# Single-domain antibody variants against an ATP-cone domain

The target was an ATP-cone domain-containing protein from the Microgenomates group.

Target sequence: MVLRVIKRDGSLEDFEKGKIERVTKAAGLSQQQAKYLAEKIEKWAKSTGRNKITTLQIRDKVVPQLKKLNKFAYNAFVWYQKTKEDGLNSGESE

Starting nanobody, numbered sequentially along the chain: QVQLQESGGGSVQAGGSLTLSCAASGYTGDFDQEGWFRQAPGKENEGVAAINLKNGTLTYADSVKGRFTISRDNAKDTVYLRMNSLKPEDTAIYYCASYPFMEWDTGTAPYWGQGTQVTVSS

Backbone model:
Amino acid sequence: MVLRVIKRDGSLEDFEKGKIERVTKAAGLSQQQAKYLAEKIEKWAKSTGRNKITTLQIRDKVVPQLKKLNKFAYNAFVWYQKTKEDGLNSGESE
Amino acid sequence: QVQLQESGGGSVQAGGSLTLSCAASGYTGDFDQEGWFRQAPGKENEGVAAINLKNGTLTYADSVKGRFTISRDNAKDTVYLRMNSLKPEDTAIYYCASYPFMEWDTGTAPYWGQGTQVTVSS
């Protein structure tokens, strides 16, 4: 059974630790932090016995690290989330 | 690859107006959002205004609503920030930001411009 990632639109893709590292770095963490966090996420996912995890669950593990370690990126992320929610509240969605 | 070039910063007296521009090059149509941030000396960066490129929704910080207007010229890949009724508290370095589309909810750090200084004297 391959661990899968559920994206916001409900679609699935295979879990790959290297992809978690890349996504986490893109959010604003260092390569070292991203590698460590990706390993923690993999261990957590396997320990639950689940075969699927969500991108929101991954975000919930990334954001506290941004707040602690890269406040500039954290503030930009918080703003991005606000603007994304405003788009949804305007009654338009993709 | 993607480069953001800001212009239009400068000094103005309180009550004055400025318009900032941010021209993108190397753009491939993959951006989810564009907008402006600012950072005053000794303070954290804050979002000022943003355009959702999928649906056109505009977002403003409460401190600038009614005074600032964001707009985009799609033909030129250029984002504007028209700033009216400027106050000394608007003094900051203003940064253009473009968020690439990412299929995951983890967010992404935007591409940043170099920053342009806006100084509002009383």
């Amino acid at each position: 059974m391959v661990l899968r990632v559920i994206k916001r639109d409900g679609s699935l893709e295979d879990f790959e630790k290297g992809k978690i590292e890349r996504v986490t770095k893109a959010a604003g963490l260092s390569q070292q932090q991203a590698k460590y966090l990706a390993e923690k996420i993999e261990k957590w996912a396997k320990s639950t016995g689940r075969n699927k995890i969500t991108t929101l669950q991954i975000r919930d593990k990334v954001v506290p690290q941004l707040k602690k370690l890269n406040k500039f990126a954290y503030n930009a992320f918080v703003w991005y989330q606000k603007t994304k929610e405003d788009g949804l509240n305007s009654g338009e969605s993709e | 690859q993607v480069q953001l070039q800001e212009s239009g910063g400068g000094s103005v007296q309180a009550g004055g107006s400025l318009t900032l521009s941010c021209a993108a090059s190397g753009y491939t149509g993959d951006f989810d959002q564009e907008g402006w941030f600012r950072q005053a000396p000794g303070k954290e960066n804050e979002g000022v205004a943003a355009i959702n490129l999928k649906n056109g929704t505009l977002t403003y910080a409460d401190s600038v609503k009614g005074r600032f207007t964001i707009s985009r010229d799609n033909a030129k890949d250029t984002v504007y920030l028209r700033m009216n009724s400027l106050k000394p508290e608007d003094t900051a370095i203003y940064y253009c930001a473009s968020y690439p589309f990412m299929e995951w909810d983890t967010g992404t750090a935007p591409y940043w411009g170099q920053g342009t200084q806006v100084t509002v004297s009383s």

All structures and binding changes described here were computed by structure prediction, and none was measured in the lab.

## 1. Asn55 to His and Gly107 to Asp

Carrying Asn55 to His and Gly107 to Asp, the binder was predicted to attach much less firmly. Asn55 in CDR2 had only grazed the target's Gly87, and Gly107 in CDR3 had lain lightly against its Ala27 and Phe77. The variant could not be placed reliably, but a charge may have been awkward beside those nonpolar groups. The starting design remained the best design so far.

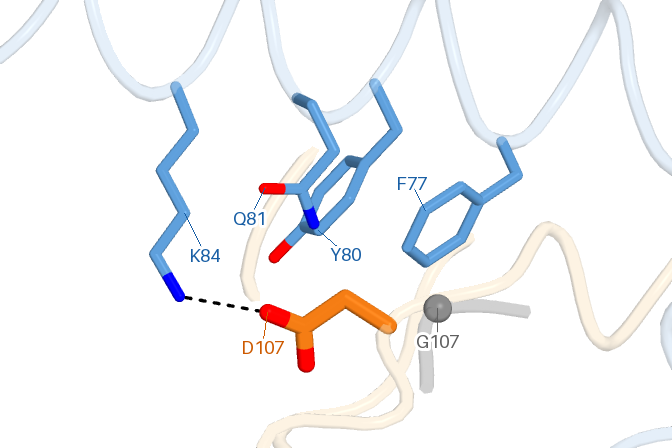
Gly107 to Asp near target Phe77, Tyr80, Gln81 and Lys84, with old side chains gray, new ones orange and target residues blue. Only one of the repeated predictions is pictured each time, with dashes for its possible hydrogen bonds; the description keeps to bonds found in a majority of the models.

## 2. Asn55 to His and Asp105 to Arg

Asn55 to His with Asp105 to Arg was a predicted loss for binding. His55 merely brushed the target's Leu88. Asp105 in CDR3 had rested against target Arg8 and Leu56, forming a salt bridge with Arg8, whereas Arg105 found no lasting partner. Reversing the charge beside an arginine was the likelier problem, and the binder's neighbouring Trp104 and Thr106 also lost contacts.

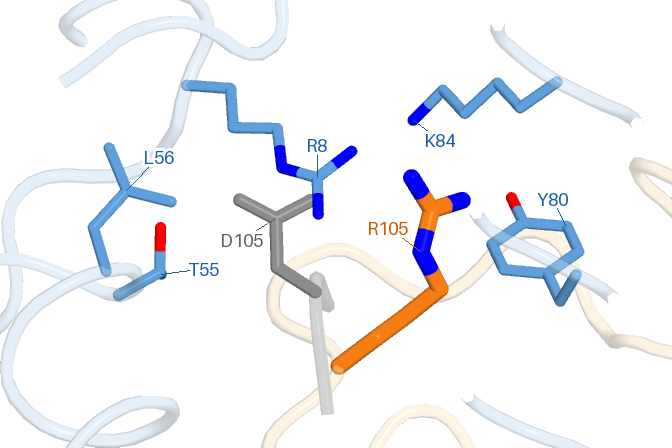
Asp105 to Arg, with target Arg8, Thr55, Leu56, Tyr80 and Lys84.

## 3. Tyr99 to Asn and Pro110 to Gly

With Tyr99 to Asn and Pro110 to Gly, both in CDR3, predicted affinity decreased. Tyr99 had hydrogen-bonded to the backbone of the target's Ala76 and leaned on its Tyr80, while Pro110 had also touched Ala76. No dependable binding geometry emerged. Asparagine probably lacked the reach of tyrosine, and glycine may have loosened the loop.

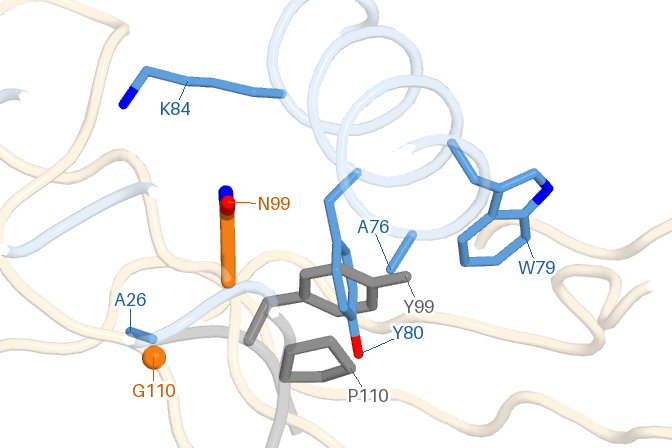
Tyr99 to Asn and Pro110 to Gly, with target Ala26, Ala76, Trp79, Tyr80 and Lys84.

## 4. Gln33 to Ala and Asn55 to Gly

After Gln33 to Ala and Asn55 to Gly, computed binding deteriorated sharply, and the binder's position became uncertain. Gln33 in CDR1 had both touched and hydrogen-bonded to the target's Thr83, and a methyl group cannot supply such a bond. Asn55 had made little contact, so I suspected the alanine, though the two effects were not separated.

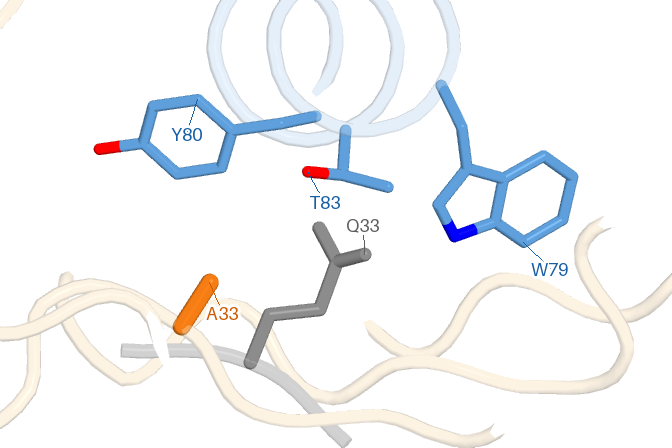
Gln33 to Ala, with target Trp79, Tyr80 and Thr83.

## 5. Asp32 to Ala and Tyr99 to Gly

Following Asp32 to Ala and Tyr99 to Gly, the binder was expected to bind more weakly. Asp32 in CDR1 had hydrogen-bonded to the target's Tyr80, the ring that the binder's Tyr99 also engaged. Neither new residue held a contact. The binder shifted, bringing its Gln33 and Phe37 to that tyrosine but breaking its Glu103 salt bridge with target Lys7, apparently a poor exchange.

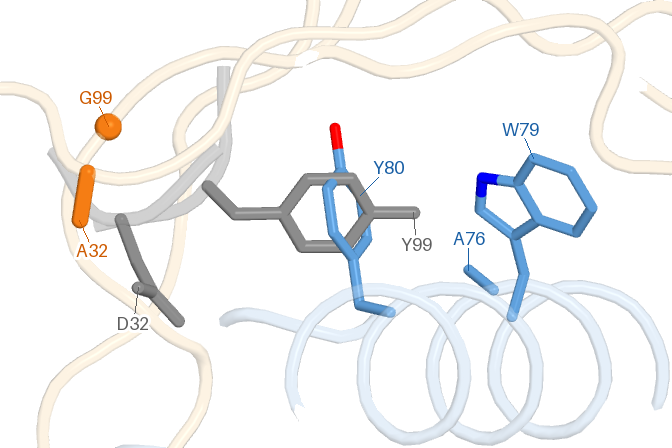
Tyr99 to Gly and Asp32 to Ala, with target Ala76, Trp79 and Tyr80.

## 6. Trp104 to Leu and Gly107 to Asp

Modelling indicated that Trp104 to Leu with Gly107 to Asp weakened the interface. Trp104 in CDR3 had sat between the target's strands and helices, touching Val5, Lys7, Lys19, Ile20, Val23, Thr55 and Ile58 and hydrogen-bonding to Glu13. Leucine reached only Ile58, suggesting that hydrophobicity could not substitute for the broad indole ring. As the binder moved, Asp107 paired with target Arg22, but the salt bridges to target Lys7 and Arg8 disappeared.

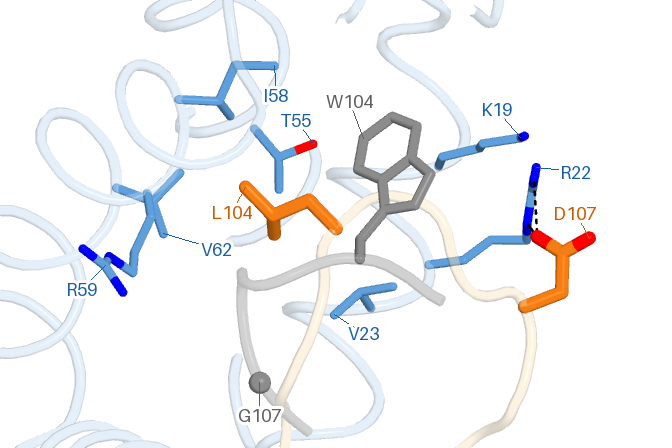
Trp104 to Leu and Gly107 to Asp, with target Lys19, Arg22, Val23, Thr55, Ile58, Arg59 and Val62.

## 7. Trp104 to Glu and Gly107 to Thr

Carrying Trp104 to Glu and Gly107 to Thr, the binder was predicted to hold the target less firmly. Glu104 kept none of the tryptophan's packing and lay near the target's Asp9, where like charges would repel. Thr107 settled against target Val23, but this seemed small compensation for vacating a largely hydrophobic pocket.

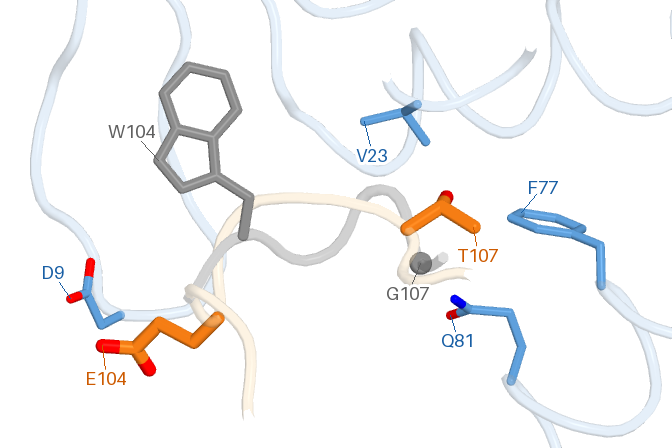
Trp104 to Glu and Gly107 to Thr, the old binder overlaid on the new pose, with target Asp9, Val23, Phe77 and Gln81.

## 8. Glu103 to Asp and Gly107 to Ser

Glu103 to Asp with Gly107 to Ser was a computed loss for binding. The shorter acid in CDR3 swapped its salt bridge from the target's Lys7 to Lys19 and stayed close to the like-charged Glu13. Ser107 only skimmed target Val23. The binder's Ala109 lost its backbone hydrogen bond to target Ala26 while other contacts formed, leaving no single clear cause.

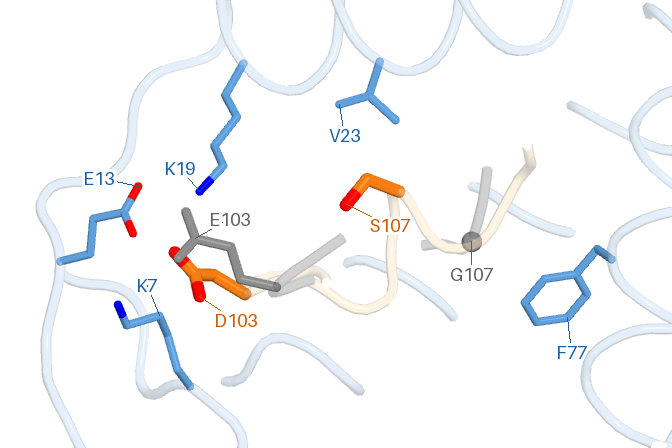
Glu103 to Asp and Gly107 to Ser, with target Lys7, Glu13, Lys19, Val23 and Phe77.

## 9. Asp32 to Pro and Thr106 to Glu

With Asp32 to Pro and Thr106 to Glu, predicted affinity fell. Proline gave up the hydrogen bond to the target's Tyr80. Thr106 in CDR3 had nestled against target Val23, Ile58 and Arg59, whereas Glu106 lay against Lys7 instead, perhaps because a carboxylate suited that partly nonpolar site badly. The binder's Trp104 also lost some packing, and its Asp105 no longer paired with target Arg8.

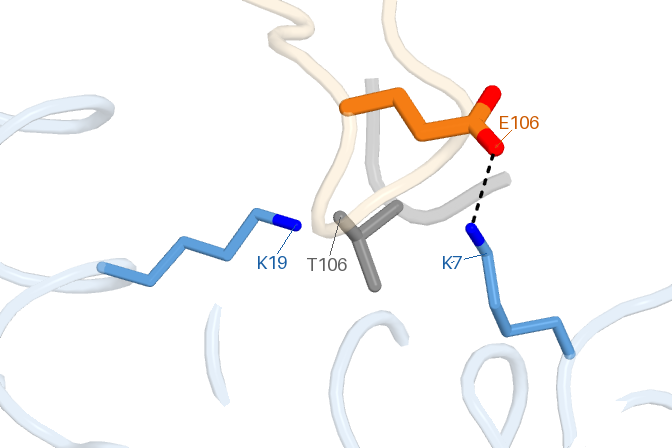
Thr106 to Glu, the old binder overlaid on the new pose, with target Lys7 and Lys19.

## 10. Glu103 to Tyr and Ala109 to Met

After Glu103 to Tyr and Ala109 to Met, modelled binding deteriorated. Tyr103 lay against the target's Glu13 and Lys19 but could not form the old salt bridge. Met109 in CDR3 reached target Ala27 and Leu66 in place of the backbone hydrogen bond to Ala26. The binder shifted, so the added bulk may have bought its contacts at the expense of the overall fit.

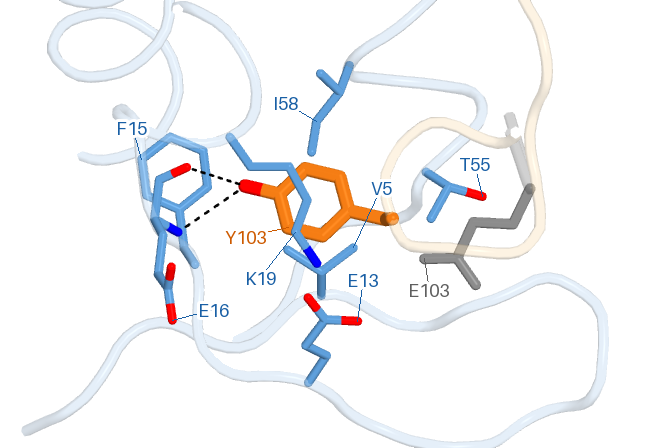
Glu103 to Tyr, the old binder overlaid on the new pose, with target Val5, Glu13, Phe15, Glu16, Lys19, Thr55 and Ile58.

## 11. Tyr99 to Lys and Gly107 to Ser

Following Tyr99 to Lys and Gly107 to Ser, the binder was predicted to bind far more weakly and had no reliable placement. Lysine had length, but no flat ring to set against the target's Tyr80. Since Ser107 had already appeared in a milder loss, the lysine was a plausible source of the extra damage.

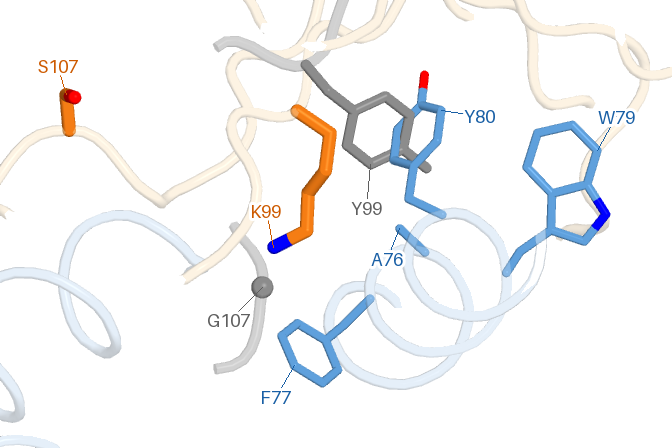
Tyr99 to Lys and Gly107 to Ser, with target Ala76, Phe77, Trp79 and Tyr80.

## 12. Tyr99 to Gly and Glu103 to Tyr

Modelling suggested that Tyr99 to Gly with Glu103 to Tyr greatly weakened the interface. Each had appeared before in a variant that still docked, but together they gave no trustworthy arrangement. Removing side chains that held two separate sites, the target's Ala76–Tyr80 helix and its Lys7 strand, may have been too much.

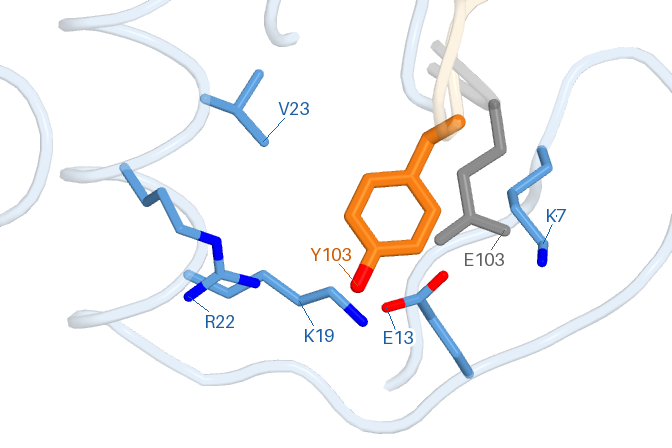
Glu103 to Tyr, the variant overlaid on the earlier design's pose, with target Lys7, Glu13, Lys19, Arg22 and Val23.

## 13. Thr57 to Ser and Thr59 to Gly

Carrying Thr57 to Ser and Thr59 to Gly in CDR2, the binder was expected to attach less firmly. Ser57 simply traded the target's Gly87 for Leu88. Thr59 had covered target Trp79 and Thr83, and glycine left that helix surface, only grazing Leu88. This lost packing seemed the likelier cause, and the starting design was still the best design so far.

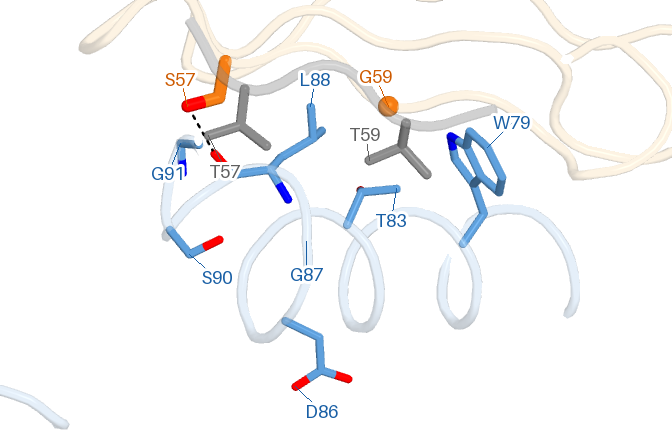
Thr59 to Gly and Thr57 to Ser, with target Trp79, Thr83, Asp86, Gly87 and Leu88.

## 14. Asn55 to Ser and Thr106 to Val

Asn55 to Ser with Thr106 to Val was a predicted gain for binding. Ser55 made no persistent contact. Val106 kept the threonine's contacts with the target's Val23, Ile58 and Arg59 and added Thr55. Exchanging a hydroxyl for a methyl preserved the branched shape and probably suited this site better, although the serine's share was not isolated.

Nearby, the binder's Trp104 traded target Val23 for Phe15 and Glu16, and its Asp105 gained a salt bridge with target Lys84. Its Ala109 lost the backbone bond to target Ala26, which was evidently dispensable. This became the best design so far, and both replacements were carried forward.

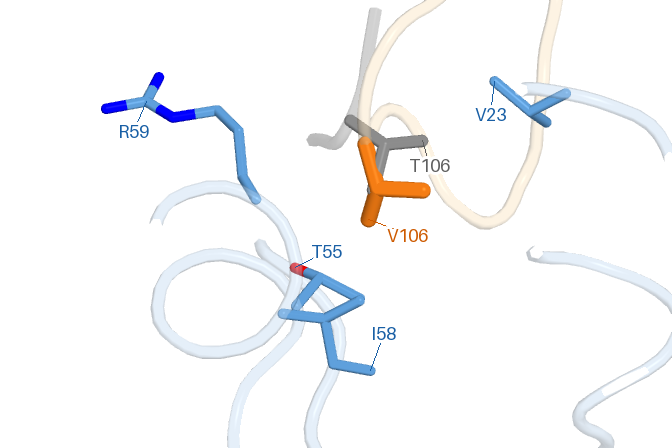
Thr106 to Val, with target Val23, Thr55, Ile58 and Arg59.

## 15. Thr59 to Leu and Ala109 to Pro

With Thr59 to Leu and Ala109 to Pro, computed affinity decreased steeply. Leu59 still met the target's Trp79 and Thr83, and Pro109 still met its Ala27, so these contacts explained little. Proline may have constrained CDR3, since the binder's Val106 withdrew from target Val23 and Arg59, and its Thr108 from target Tyr80.

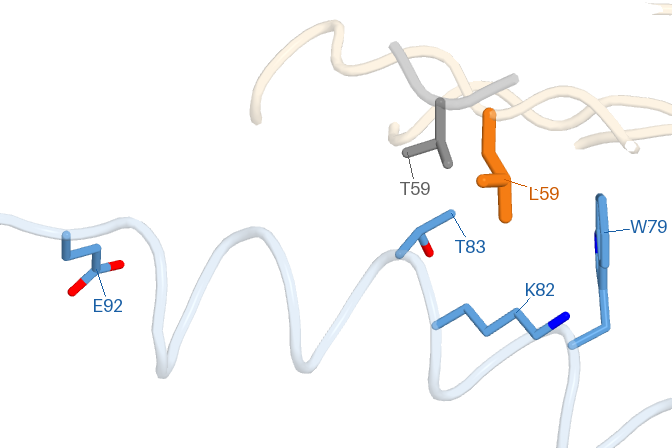
Thr59 to Leu, with target Trp79, Lys82, Thr83 and Glu92.

## 16. Gln33 to Ala and Tyr99 to Val

After Gln33 to Ala and Tyr99 to Val, predicted binding deteriorated severely, with no convincing docked structure. In the best design so far, both original residues touched the target's Tyr80, Gln33 bonding to target Thr83 and Tyr99 to the backbone of target Ala76. Two short nonpolar side chains could make neither hydrogen bond, which probably cost the binder its hold on this helix.

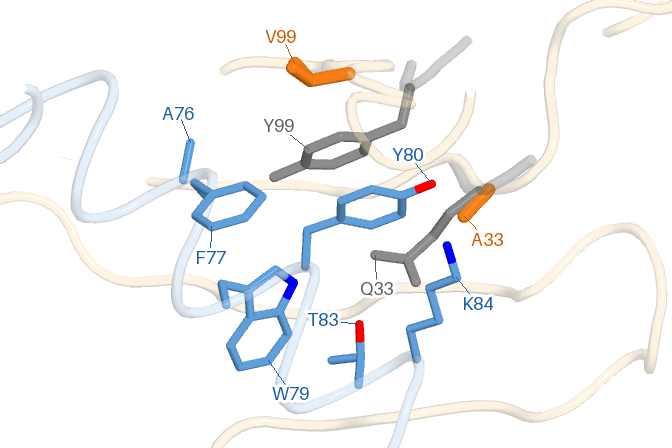
Tyr99 to Val and Gln33 to Ala, the variant overlaid on the earlier design's pose, with target Ala76, Phe77, Trp79, Tyr80, Thr83 and Lys84.

## 17. Leu58 to Phe and Gly107 to Asn

Following Leu58 to Phe and Gly107 to Asn, the binder was expected to bind much more weakly. Position 58 in CDR2 made no steady contact either way. Gly107 had lain close to the target's Val23, Ala27, Leu66 and Phe77, whereas Asn107 met Tyr80. The binder's Thr108 lost that tyrosine and its Tyr99 lost packing against target Ala76, suggesting that a side chain here disturbed the loop's seating.

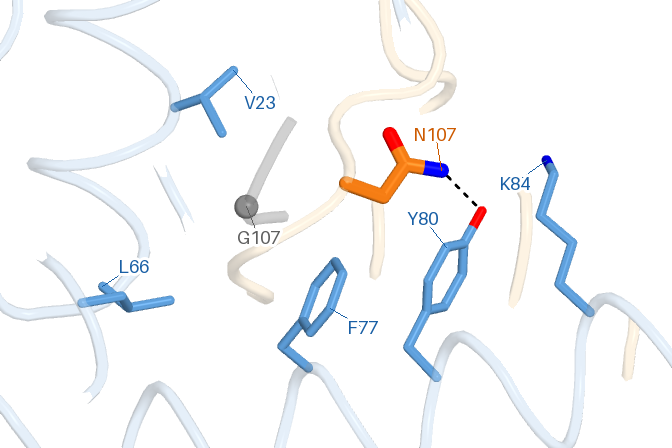
Gly107 to Asn, with target Val23, Leu66, Phe77, Tyr80 and Lys84.

## 18. Leu58 to Thr and Tyr99 to Gly

Modelling indicated that Leu58 to Thr with Tyr99 to Gly weakened the interface drastically, leaving the binding geometry unresolved. Leu58 had no regular partner on the target, so losing the tyrosine's hold on target Ala76 and Tyr80 was the simpler explanation. An indirect effect on CDR2 remained possible.

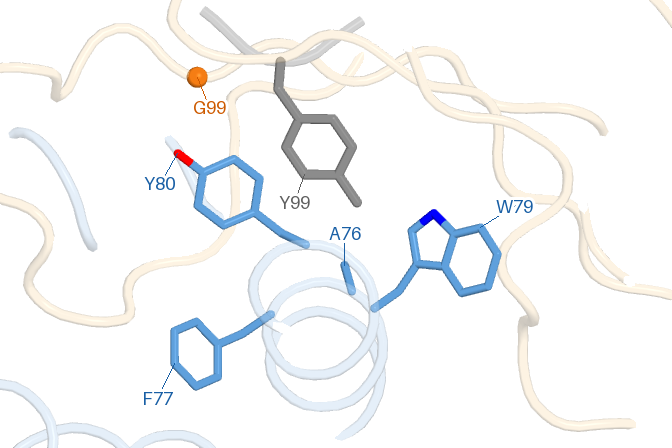
Tyr99 to Gly, with target Ala76, Phe77, Trp79 and Tyr80.

## 19. Thr57 to Ser and Thr59 to Tyr

Carrying Thr57 to Ser and Thr59 to Tyr, the binder was predicted to attach more firmly. Ser57 gave up a faint contact with the target's Gly87. Tyr59 lay against target Trp79 and Thr83, and the binder's framework Ala61 now reached that tryptophan too, although its Val106 lost target Val23. An aromatic ring plausibly covered the helix better than threonine had. Ser57 had also appeared in a predicted loss, alongside Gly59, which pointed to the tyrosine, though the backgrounds differed. Both replacements were kept.

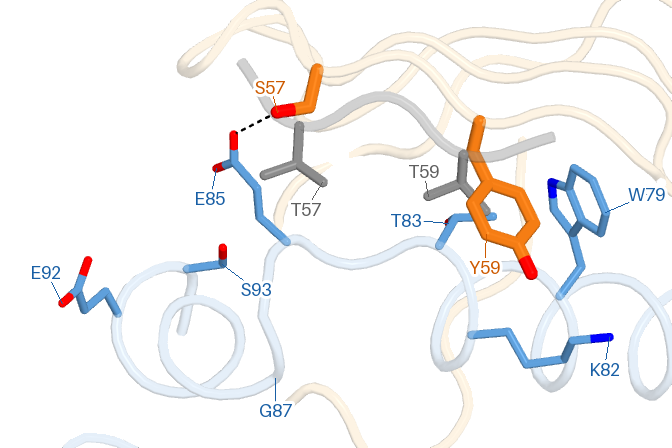
Thr59 to Tyr and Thr57 to Ser, with target Trp79, Lys82, Thr83, Glu85 and Gly87.

## What the target favored

The best design overall combined Asn55 to Ser, Thr57 to Ser, Thr59 to Tyr and Thr106 to Val. It had a confidently modelled interface and was predicted to bind far better than the starting design.

Final sequence: QVQLQESGGGSVQAGGSLTLSCAASGYTGDFDQEGWFRQAPGKENEGVAAINLKSGSLYYADSVKGRFTISRDNAKDTVYLRMNSLKPEDTAIYYCASYPFMEWDVGTAPYWGQGTQVTVSS

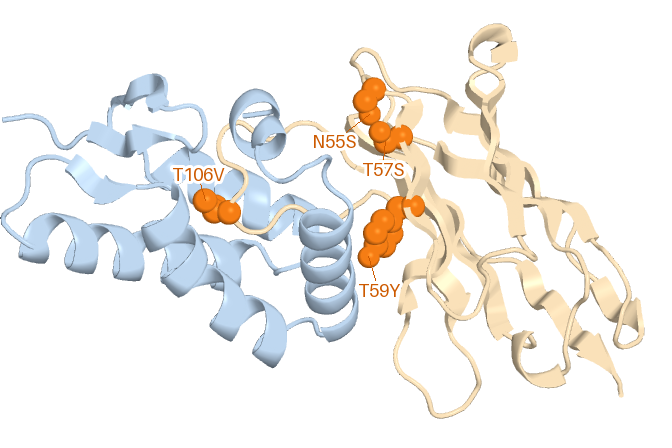
The final complex, with the target pale blue, the binder pale orange and side chains that differ from the start as orange spheres.

Between the target's strands and helices, the predictions favored a large aromatic at binder position 104, flanked by acids and followed by a small branched hydrophobe at 106. Trp104 filled the pocket and hydrogen-bonded to target Glu13, while Val106 met target Thr55, Ile58 and Arg59. In the final model, Glu103 paired with target Arg22, and Asp105 with target Arg8 and Lys84.

Along the target helix running through Phe72, Ala76, Trp79, Tyr80 and Thr83, they favored aromatic packing and well-placed hydrogen bonds. The binder's Tyr99 and Tyr59 supplied rings, and its Asp32 and Gln33 supplied polar partners. Its framework Phe37, Glu44, Asn45 and Trp112 also engaged this helix but were never varied. Binder positions 55 and 57 needed little, and serine served at both.

The predictions disfavored every variant that replaced the binder's Tyr99, Trp104 or Gly107, as well as those with a positive charge at 105, an acid at 106, alanine at 33, glycine at 59, or methionine or proline at 109. Because replacements always came in pairs, these preferences were inferences, best supported at Tyr99 and Gly107, where the pattern recurred most often.